Client: The target is a PadR-type transcription regulator from Ignavibacteria, possibly just one domain of the protein. Its sequence is: MKFLSRKEELILLTIWKLKNNAYGVTIREQIADSTGKYWSIGAVYDVLDRLVSKGYLYAESSQPTAERGGKSKRFYFLTKKGHNLLLEIKSLEESMWADLPSPLLKKS

The starting antibody Fv is: VH: EVQLVESGGGLVQPGGSLRLSCAASGYTFSKYEIHWVRQAPGKGLEWIGGIDIIEDYSIFSPKFKGRFTISADTSKNTAYLQMNSLRAEDTAVYYCARLGYGSYFDYWGQGTLVTVSS VL: DIQMTQSPSSLSASVGDRVTITCRASSSNIFADYHWYQQKPGKAPKLLIYSASTLQSGVPSRFSGSRSGTDFTLTISSLQPEDFATYYCQQDGRRLTFGQGTKVEIK

Where is the site?

Consultant: It spans helical residues such as V25, R28, E29, I41 and Y45, a loop stretch including G36, K37, Y38 and S40, and strand residue K73. Numbering runs sequentially along each chain; antibody residues carry VH or VL, and unprefixed residues are the target's. Every structure here is modelled, and every verdict on binding is a prediction from it, with nothing measured. Each variant is built on and compared with the reference, the best design so far.

Client: What does VL G93L do in CDR-L3?

Consultant: Predicted affinity is about the same, so the reference stays. Leucine gives up glycine's backbone hydrogen bond with Y38 and rests against G36, while VL D33 gains a salt bridge to K37. These changes may offset one another.

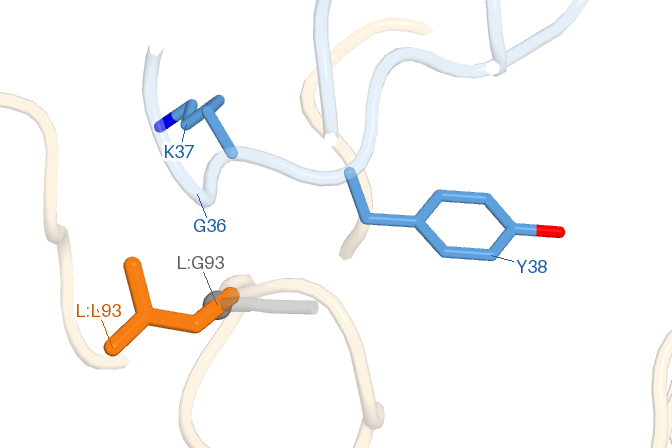
VL G93L near G36, K37 and Y38, with the old side chain gray, the new one orange and target residues blue. The close-ups each come from a single predicted structure, whose polar contacts are dashed; the description keeps to bonds found in a majority of the models.

Client: How about VH E33I, VH D56Q and VL G93I together?

Consultant: The variant underperforms badly in silico, with no reliable binding pose. It removes the salt bridges from VH E33 in CDR-H1 to R28 and from VH D56 in CDR-H2 to K71. Losing acids opposite basic residues is a plausible cause, but no substitution is isolated.

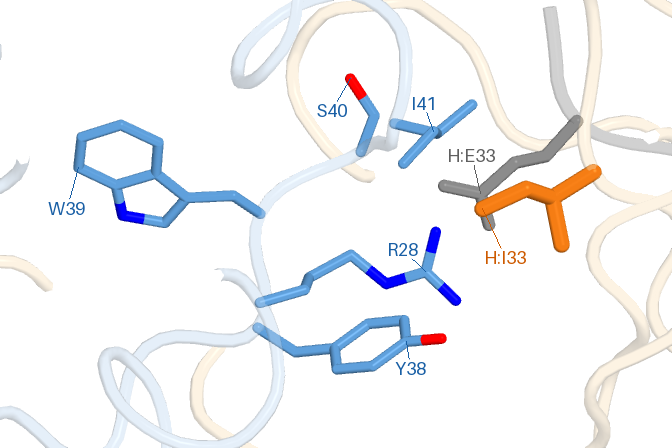
VH E33I near R28, Y38 and I41.

Client: And VH E33D, VH Y57R and VH S103Y?

Consultant: The modelled interface deteriorates. Aspartate keeps the R28 salt bridge but leaves Y38, and arginine in CDR-H2 pairs with E29. In CDR-H3, tyrosine replaces serine's hydrogen bonds to the Y38 and S40 backbone with packing. VL D92 and VL G93 also lose their backbone bonds to Y38, so disturbance around that residue may be the cost.

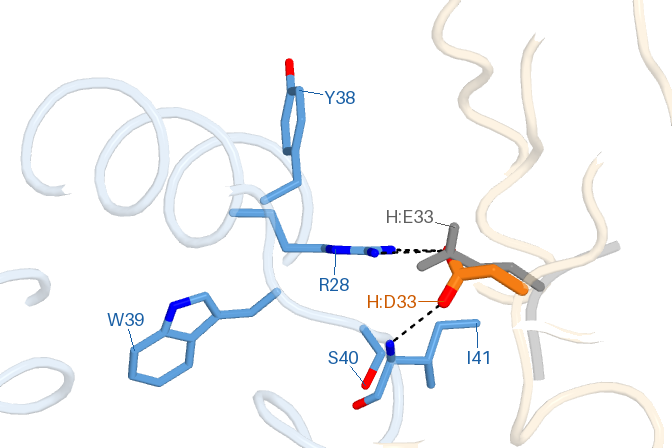
VH E33D beside R28, Y38 and I41.

Client: What about VH D56N with VL D33E?

Consultant: This pair outperforms in silico and becomes the reference. Asparagine drops the K71 salt bridge, and the glutamate in CDR-L1 only grazes K37, as aspartate did. Neither explains the gain directly. It may come from new packing elsewhere: VH H35 on Y38, VH Y57 on E29 and VL F31 on L10.

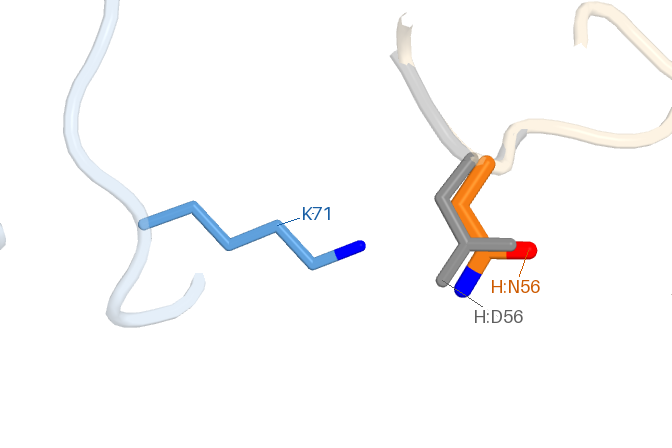
VH D56N near K71.

Client: How do VH Y101H and VL D92Q fare?

Consultant: Predicted affinity is lower. Histidine in CDR-H3 keeps the backbone bond to S40 and still touches G42, but loses tyrosine's packing on A43 and D46. Glutamine in CDR-L3 cannot form aspartate's salt bridge to K37, although VL E33 picks one up. VH E33 and VH H35 also lose Y38. Either substitution could be responsible.

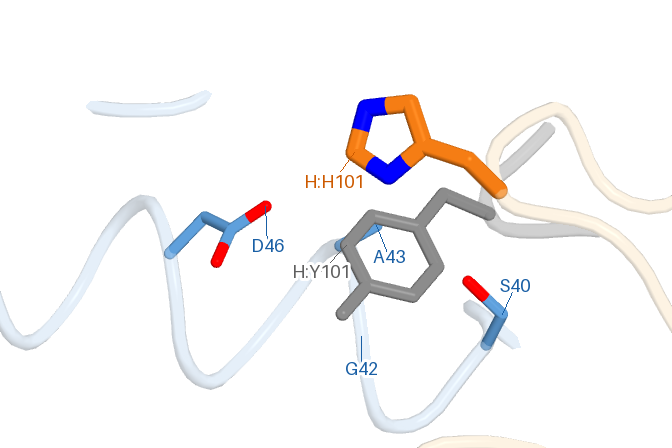
VH Y101H near S40, G42, A43 and D46.

Client: What happens with VH Y57F alone?

Consultant: The modelled interface holds steady, and the reference is unchanged. Phenylalanine lies against V25 and E29 just as tyrosine does, suggesting that the hydroxyl adds little here.

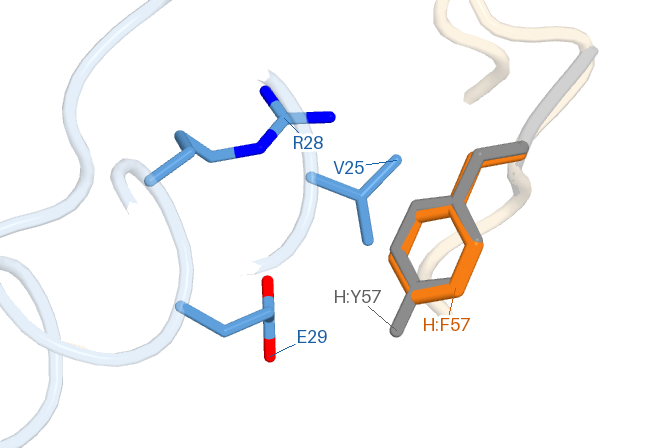
VH Y57F near V25, R28 and E29.

Client: And VH E33Y?

Consultant: Predicted affinity is far lower, and the model finds no dependable pose. Glutamate pairs with R28, hydrogen-bonds to Y38 and the I41 backbone, and packs against both. A bulky, neutral ring probably suits neither the charge nor the space. This time the loss traces to one position.

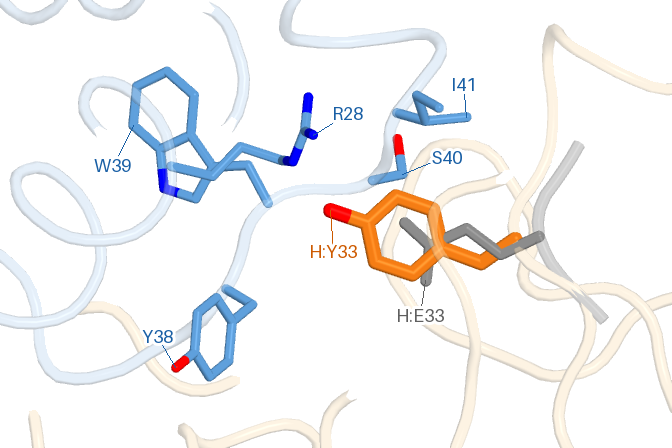
VH E33Y near R28, Y38 and I41.

Client: What comes of VH E55L, VH Y57E and VH L99S?

Consultant: The modelled interface deteriorates sharply, leaving no trustworthy pose. Leucine cannot reproduce VH E55's bonds to K73 and Y45, the new glutamate would put an acid near E29, and serine removes much of the CDR-H3 side chain lying against Y38 and S40. Any of these could contribute.

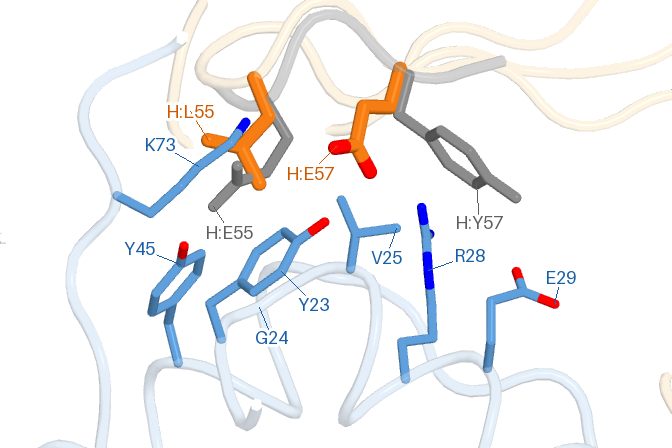
VH E55L and VH Y57E laid onto the reference pose, near V25, E29, Y45 and K73.

Client: What about VL D92I with VL G93R?

Consultant: They underperform by a wide margin in silico. Isoleucine packs on Y38 but forfeits the K37 salt bridge, arginine turns to G36, and both positions lose their backbone bonds with Y38. Removing an acid and adding a base beside K37 is probably unfavorable, even with VL E33 now pairing with that lysine.

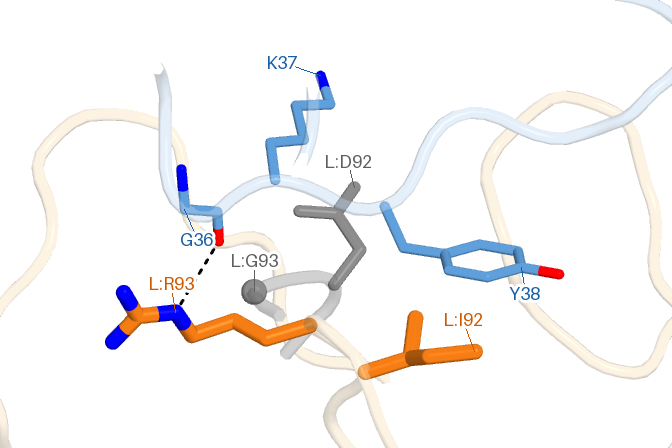
VL G93R and VL D92I near G36, K37 and Y38.

Client: How does VH Y57Q compare?

Consultant: It comes out level in silico, so the reference stands. Glutamine only brushes V25 and gives up the ring's packing on E29. That contact apparently contributes little.

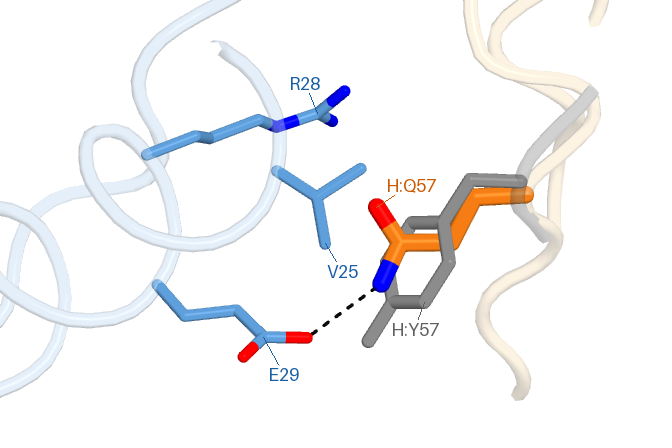
VH Y57Q beside V25, R28 and E29.

Client: And VH Y57V, VH S103D and VL R94L?

Consultant: Predicted affinity is much lower, with no credible pose. VL R94 in CDR-L3 forms salt bridges with E29 and the target's D33, which leucine cannot do. Aspartate puts a charge where VH S103 bonds to the Y38 backbone. Since VH position 57 accepts phenylalanine and glutamine, I suspect these two more than valine, though that is inference.

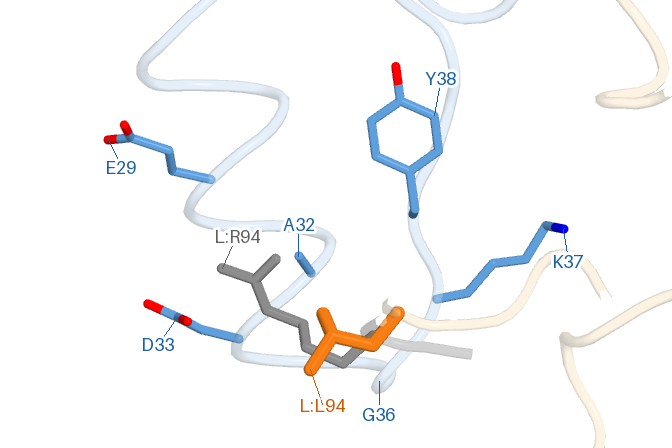
VL R94L near E29, A32, D33 and G36.

Client: What does VH E33D do on its own?

Consultant: The modelled interface improves, making this the new reference. The shorter acid lets go of Y38 but keeps the R28 salt bridge, the I41 backbone bond and the I41 packing. Nearby, VH D52 gains a hydrogen bond to Y45, perhaps reflecting a better fit. The earlier loss with this substitution therefore more likely came from VH Y57R or VH S103Y, although the background differs.

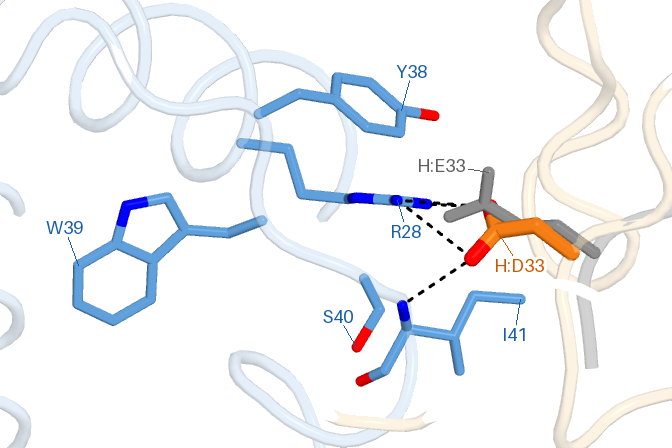
VH E33D with R28, Y38 and I41.

Client: What about VH D33N with VL G93K?

Consultant: The pair underperforms in silico. Asparagine hydrogen-bonds to Y38 and the I41 backbone but has no charge for R28. Lysine loses glycine's backbone bond with Y38 and only skims the loop, while VH Y101 loses its bond to S40. The missing salt bridge is a likely factor, but the lysine may share the blame.

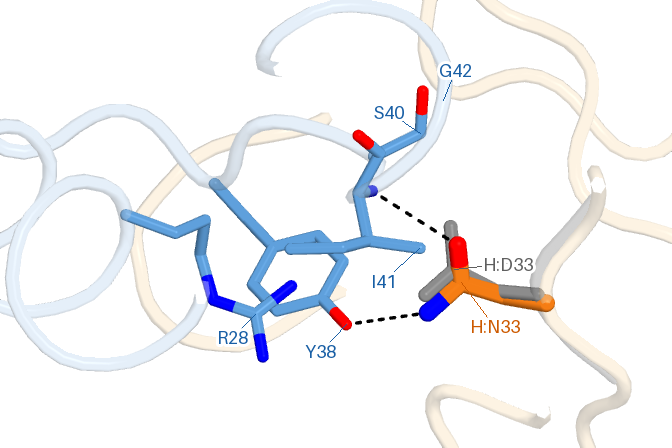
VH D33N near R28, Y38 and I41.

Client: How do VH E55Y, VH N56D and VH Y57F turn out?

Consultant: Predicted affinity is essentially unchanged, and the reference remains. Tyrosine trades the K73 salt bridge for packing on Y23, V25 and K73 and a hydrogen bond to the R74 backbone. Aspartate hardly reaches K71, and phenylalanine keeps its packing without the hydrogen bond to E29. VH H35, VH L99 and VH S103 lose Y38, so gains and losses may cancel.

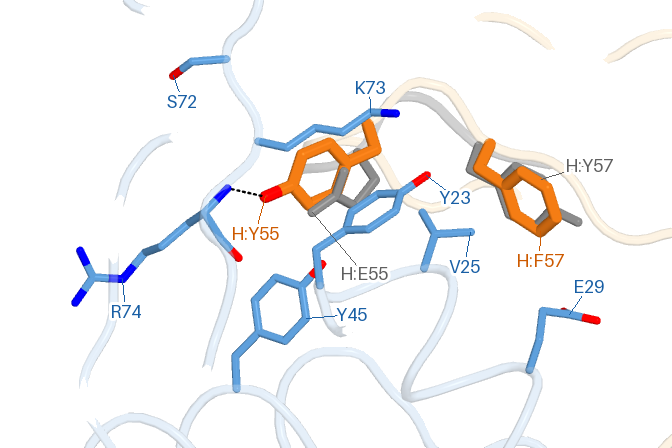
VH E55Y and VH Y57F near Y23, V25, E29, K73 and R74.

Client: And VH L99G with VH Y101W?

Consultant: The modelled interface deteriorates severely. Tryptophan preserves tyrosine's contacts with S40, G42 and A43, but glycine loses leucine's packing on Y38 and S40. VL D92 and VL G93 lose their Y38 backbone bonds too. A cavity left by the leucine seems the likelier cause, though tryptophan's bulk could also matter.

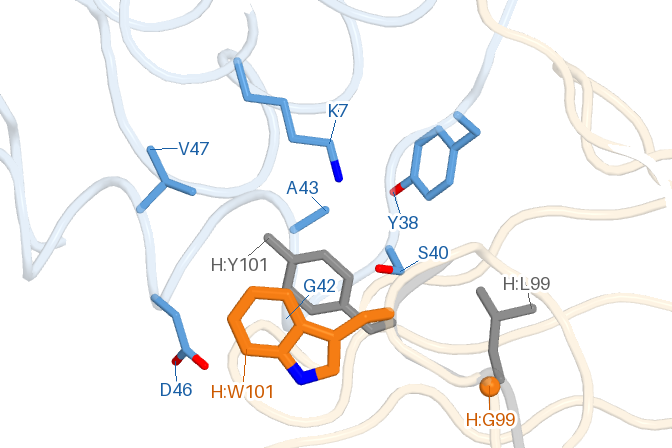
VH Y101W and VH L99G near Y38, S40, G42 and A43.

Client: What about VH E55V and VL G93M?

Consultant: Predicted affinity is lower. Valine still touches V25 but loses G24 and the K73 salt bridge, without tyrosine's reach to compensate. Methionine gives up the Y38 backbone bond and makes only glancing contact. Their separate effects are unknown.

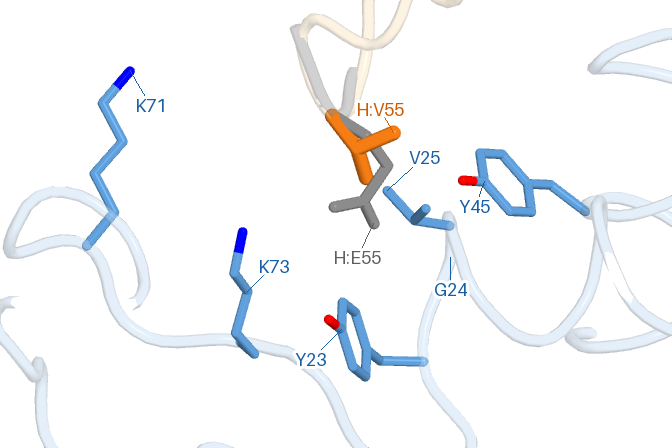
VH E55V near G24, V25 and K73.

Client: How about VH I59L with VH Y101L?

Consultant: This variant underperforms in silico. In CDR-H2, leucine packs on Y38 as isoleucine does. In CDR-H3, it keeps the S40 backbone bond but loses G42 and A43. A flat ring may cover those small helical residues better, although that substitution is not isolated.

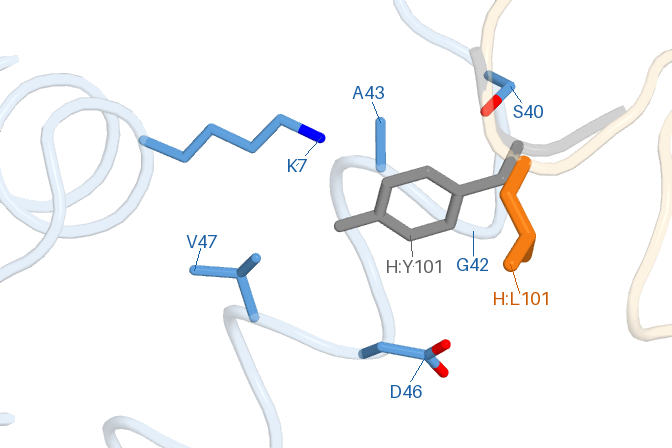
VH Y101L near S40, G42 and A43.

Client: And VH E55Y with VL F31T and VL A32V?

Consultant: The combination outperforms in silico and becomes the reference. Tyrosine replaces the K73 salt bridge with packing on Y23, V25, Y45 and K73, and bonds to the R74 backbone. In CDR-L1, threonine gives up phenylalanine's packing on L10 and K37, stays against T35, and hydrogen-bonds to the T35 backbone and, through its own backbone, to K37. Valine just reaches G36 and K37, where alanine had no stable contact. VH H35, VH L99 and VH S103 again lose Y38. The earlier variant containing VH E55Y was level, so CDR-L1 may matter, but the credit cannot be divided.

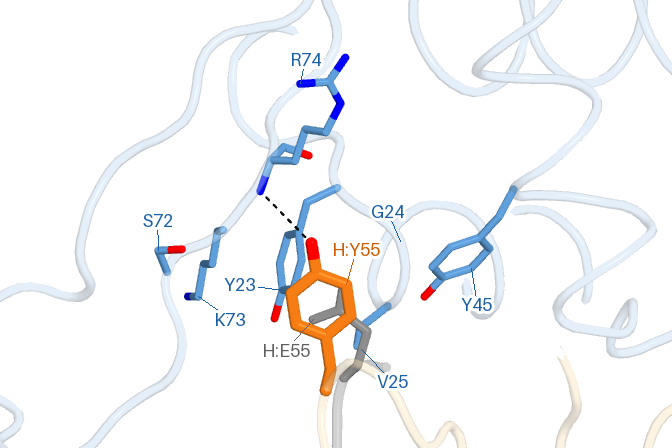
VH E55Y near Y23, V25, Y45, K73 and R74.

Client: Which design is best overall?

Consultant: That one, carrying VH E33D, VH E55Y, VH D56N, VL F31T, VL A32V and VL D33E. It far outperforms the start in silico, with a confidently modelled interface. Its sequence is: VH: EVQLVESGGGLVQPGGSLRLSCAASGYTFSKYDIHWVRQAPGKGLEWIGGIDIIYNYSIFSPKFKGRFTISADTSKNTAYLQMNSLRAEDTAVYYCARLGYGSYFDYWGQGTLVTVSS VL: DIQMTQSPSSLSASVGDRVTITCRASSSNITVEYHWYQQKPGKAPKLLIYSASTLQSGVPSRFSGSRSGTDFTLTISSLQPEDFATYYCQQDGRRLTFGQGTKVEIK

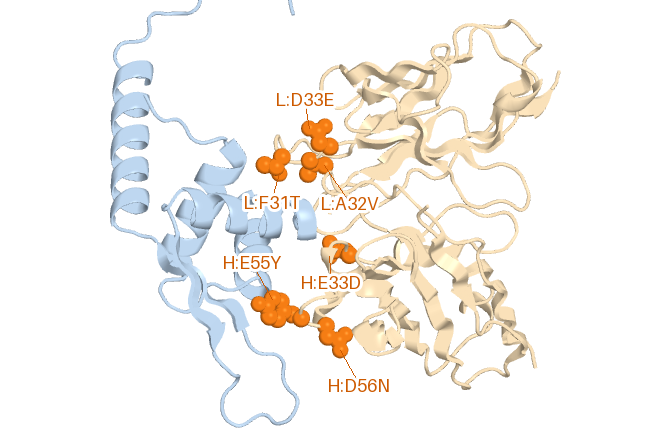
The whole final complex, with the target pale blue, the binder pale orange and side chains that differ from the start as orange spheres.

Client: What does this target want from a binder?

Consultant: The predictions most clearly favor an acid at VH position 33, preferably aspartate, sharing R28 with VH D52. They also favor keeping VL D92 opposite K37 and VL R94 opposite E29 and the target's D33, along with leucine at VH 99 against S40 and tyrosine at VH 101 over G42. Evidence for those positions comes from combined substitutions and is less firm.

The best design also has a tyrosine at VH 55 reaching across Y23, V25, Y45 and K73, and small polar side chains, VL N29 and VL T31, bonding to the T35 backbone. VH 57 tolerates phenylalanine or glutamine, and the K71 salt bridge appears dispensable. VL 93 accepts leucine, but no replacement shows an advantage over glycine.

The predictions argue against a bulky, neutral residue at VH 33. More tentatively, they disfavor removing the charges at VL 92 and VL 94, shrinking VH L99, placing aliphatic side chains at VH 55, or adding positive charge beside K37.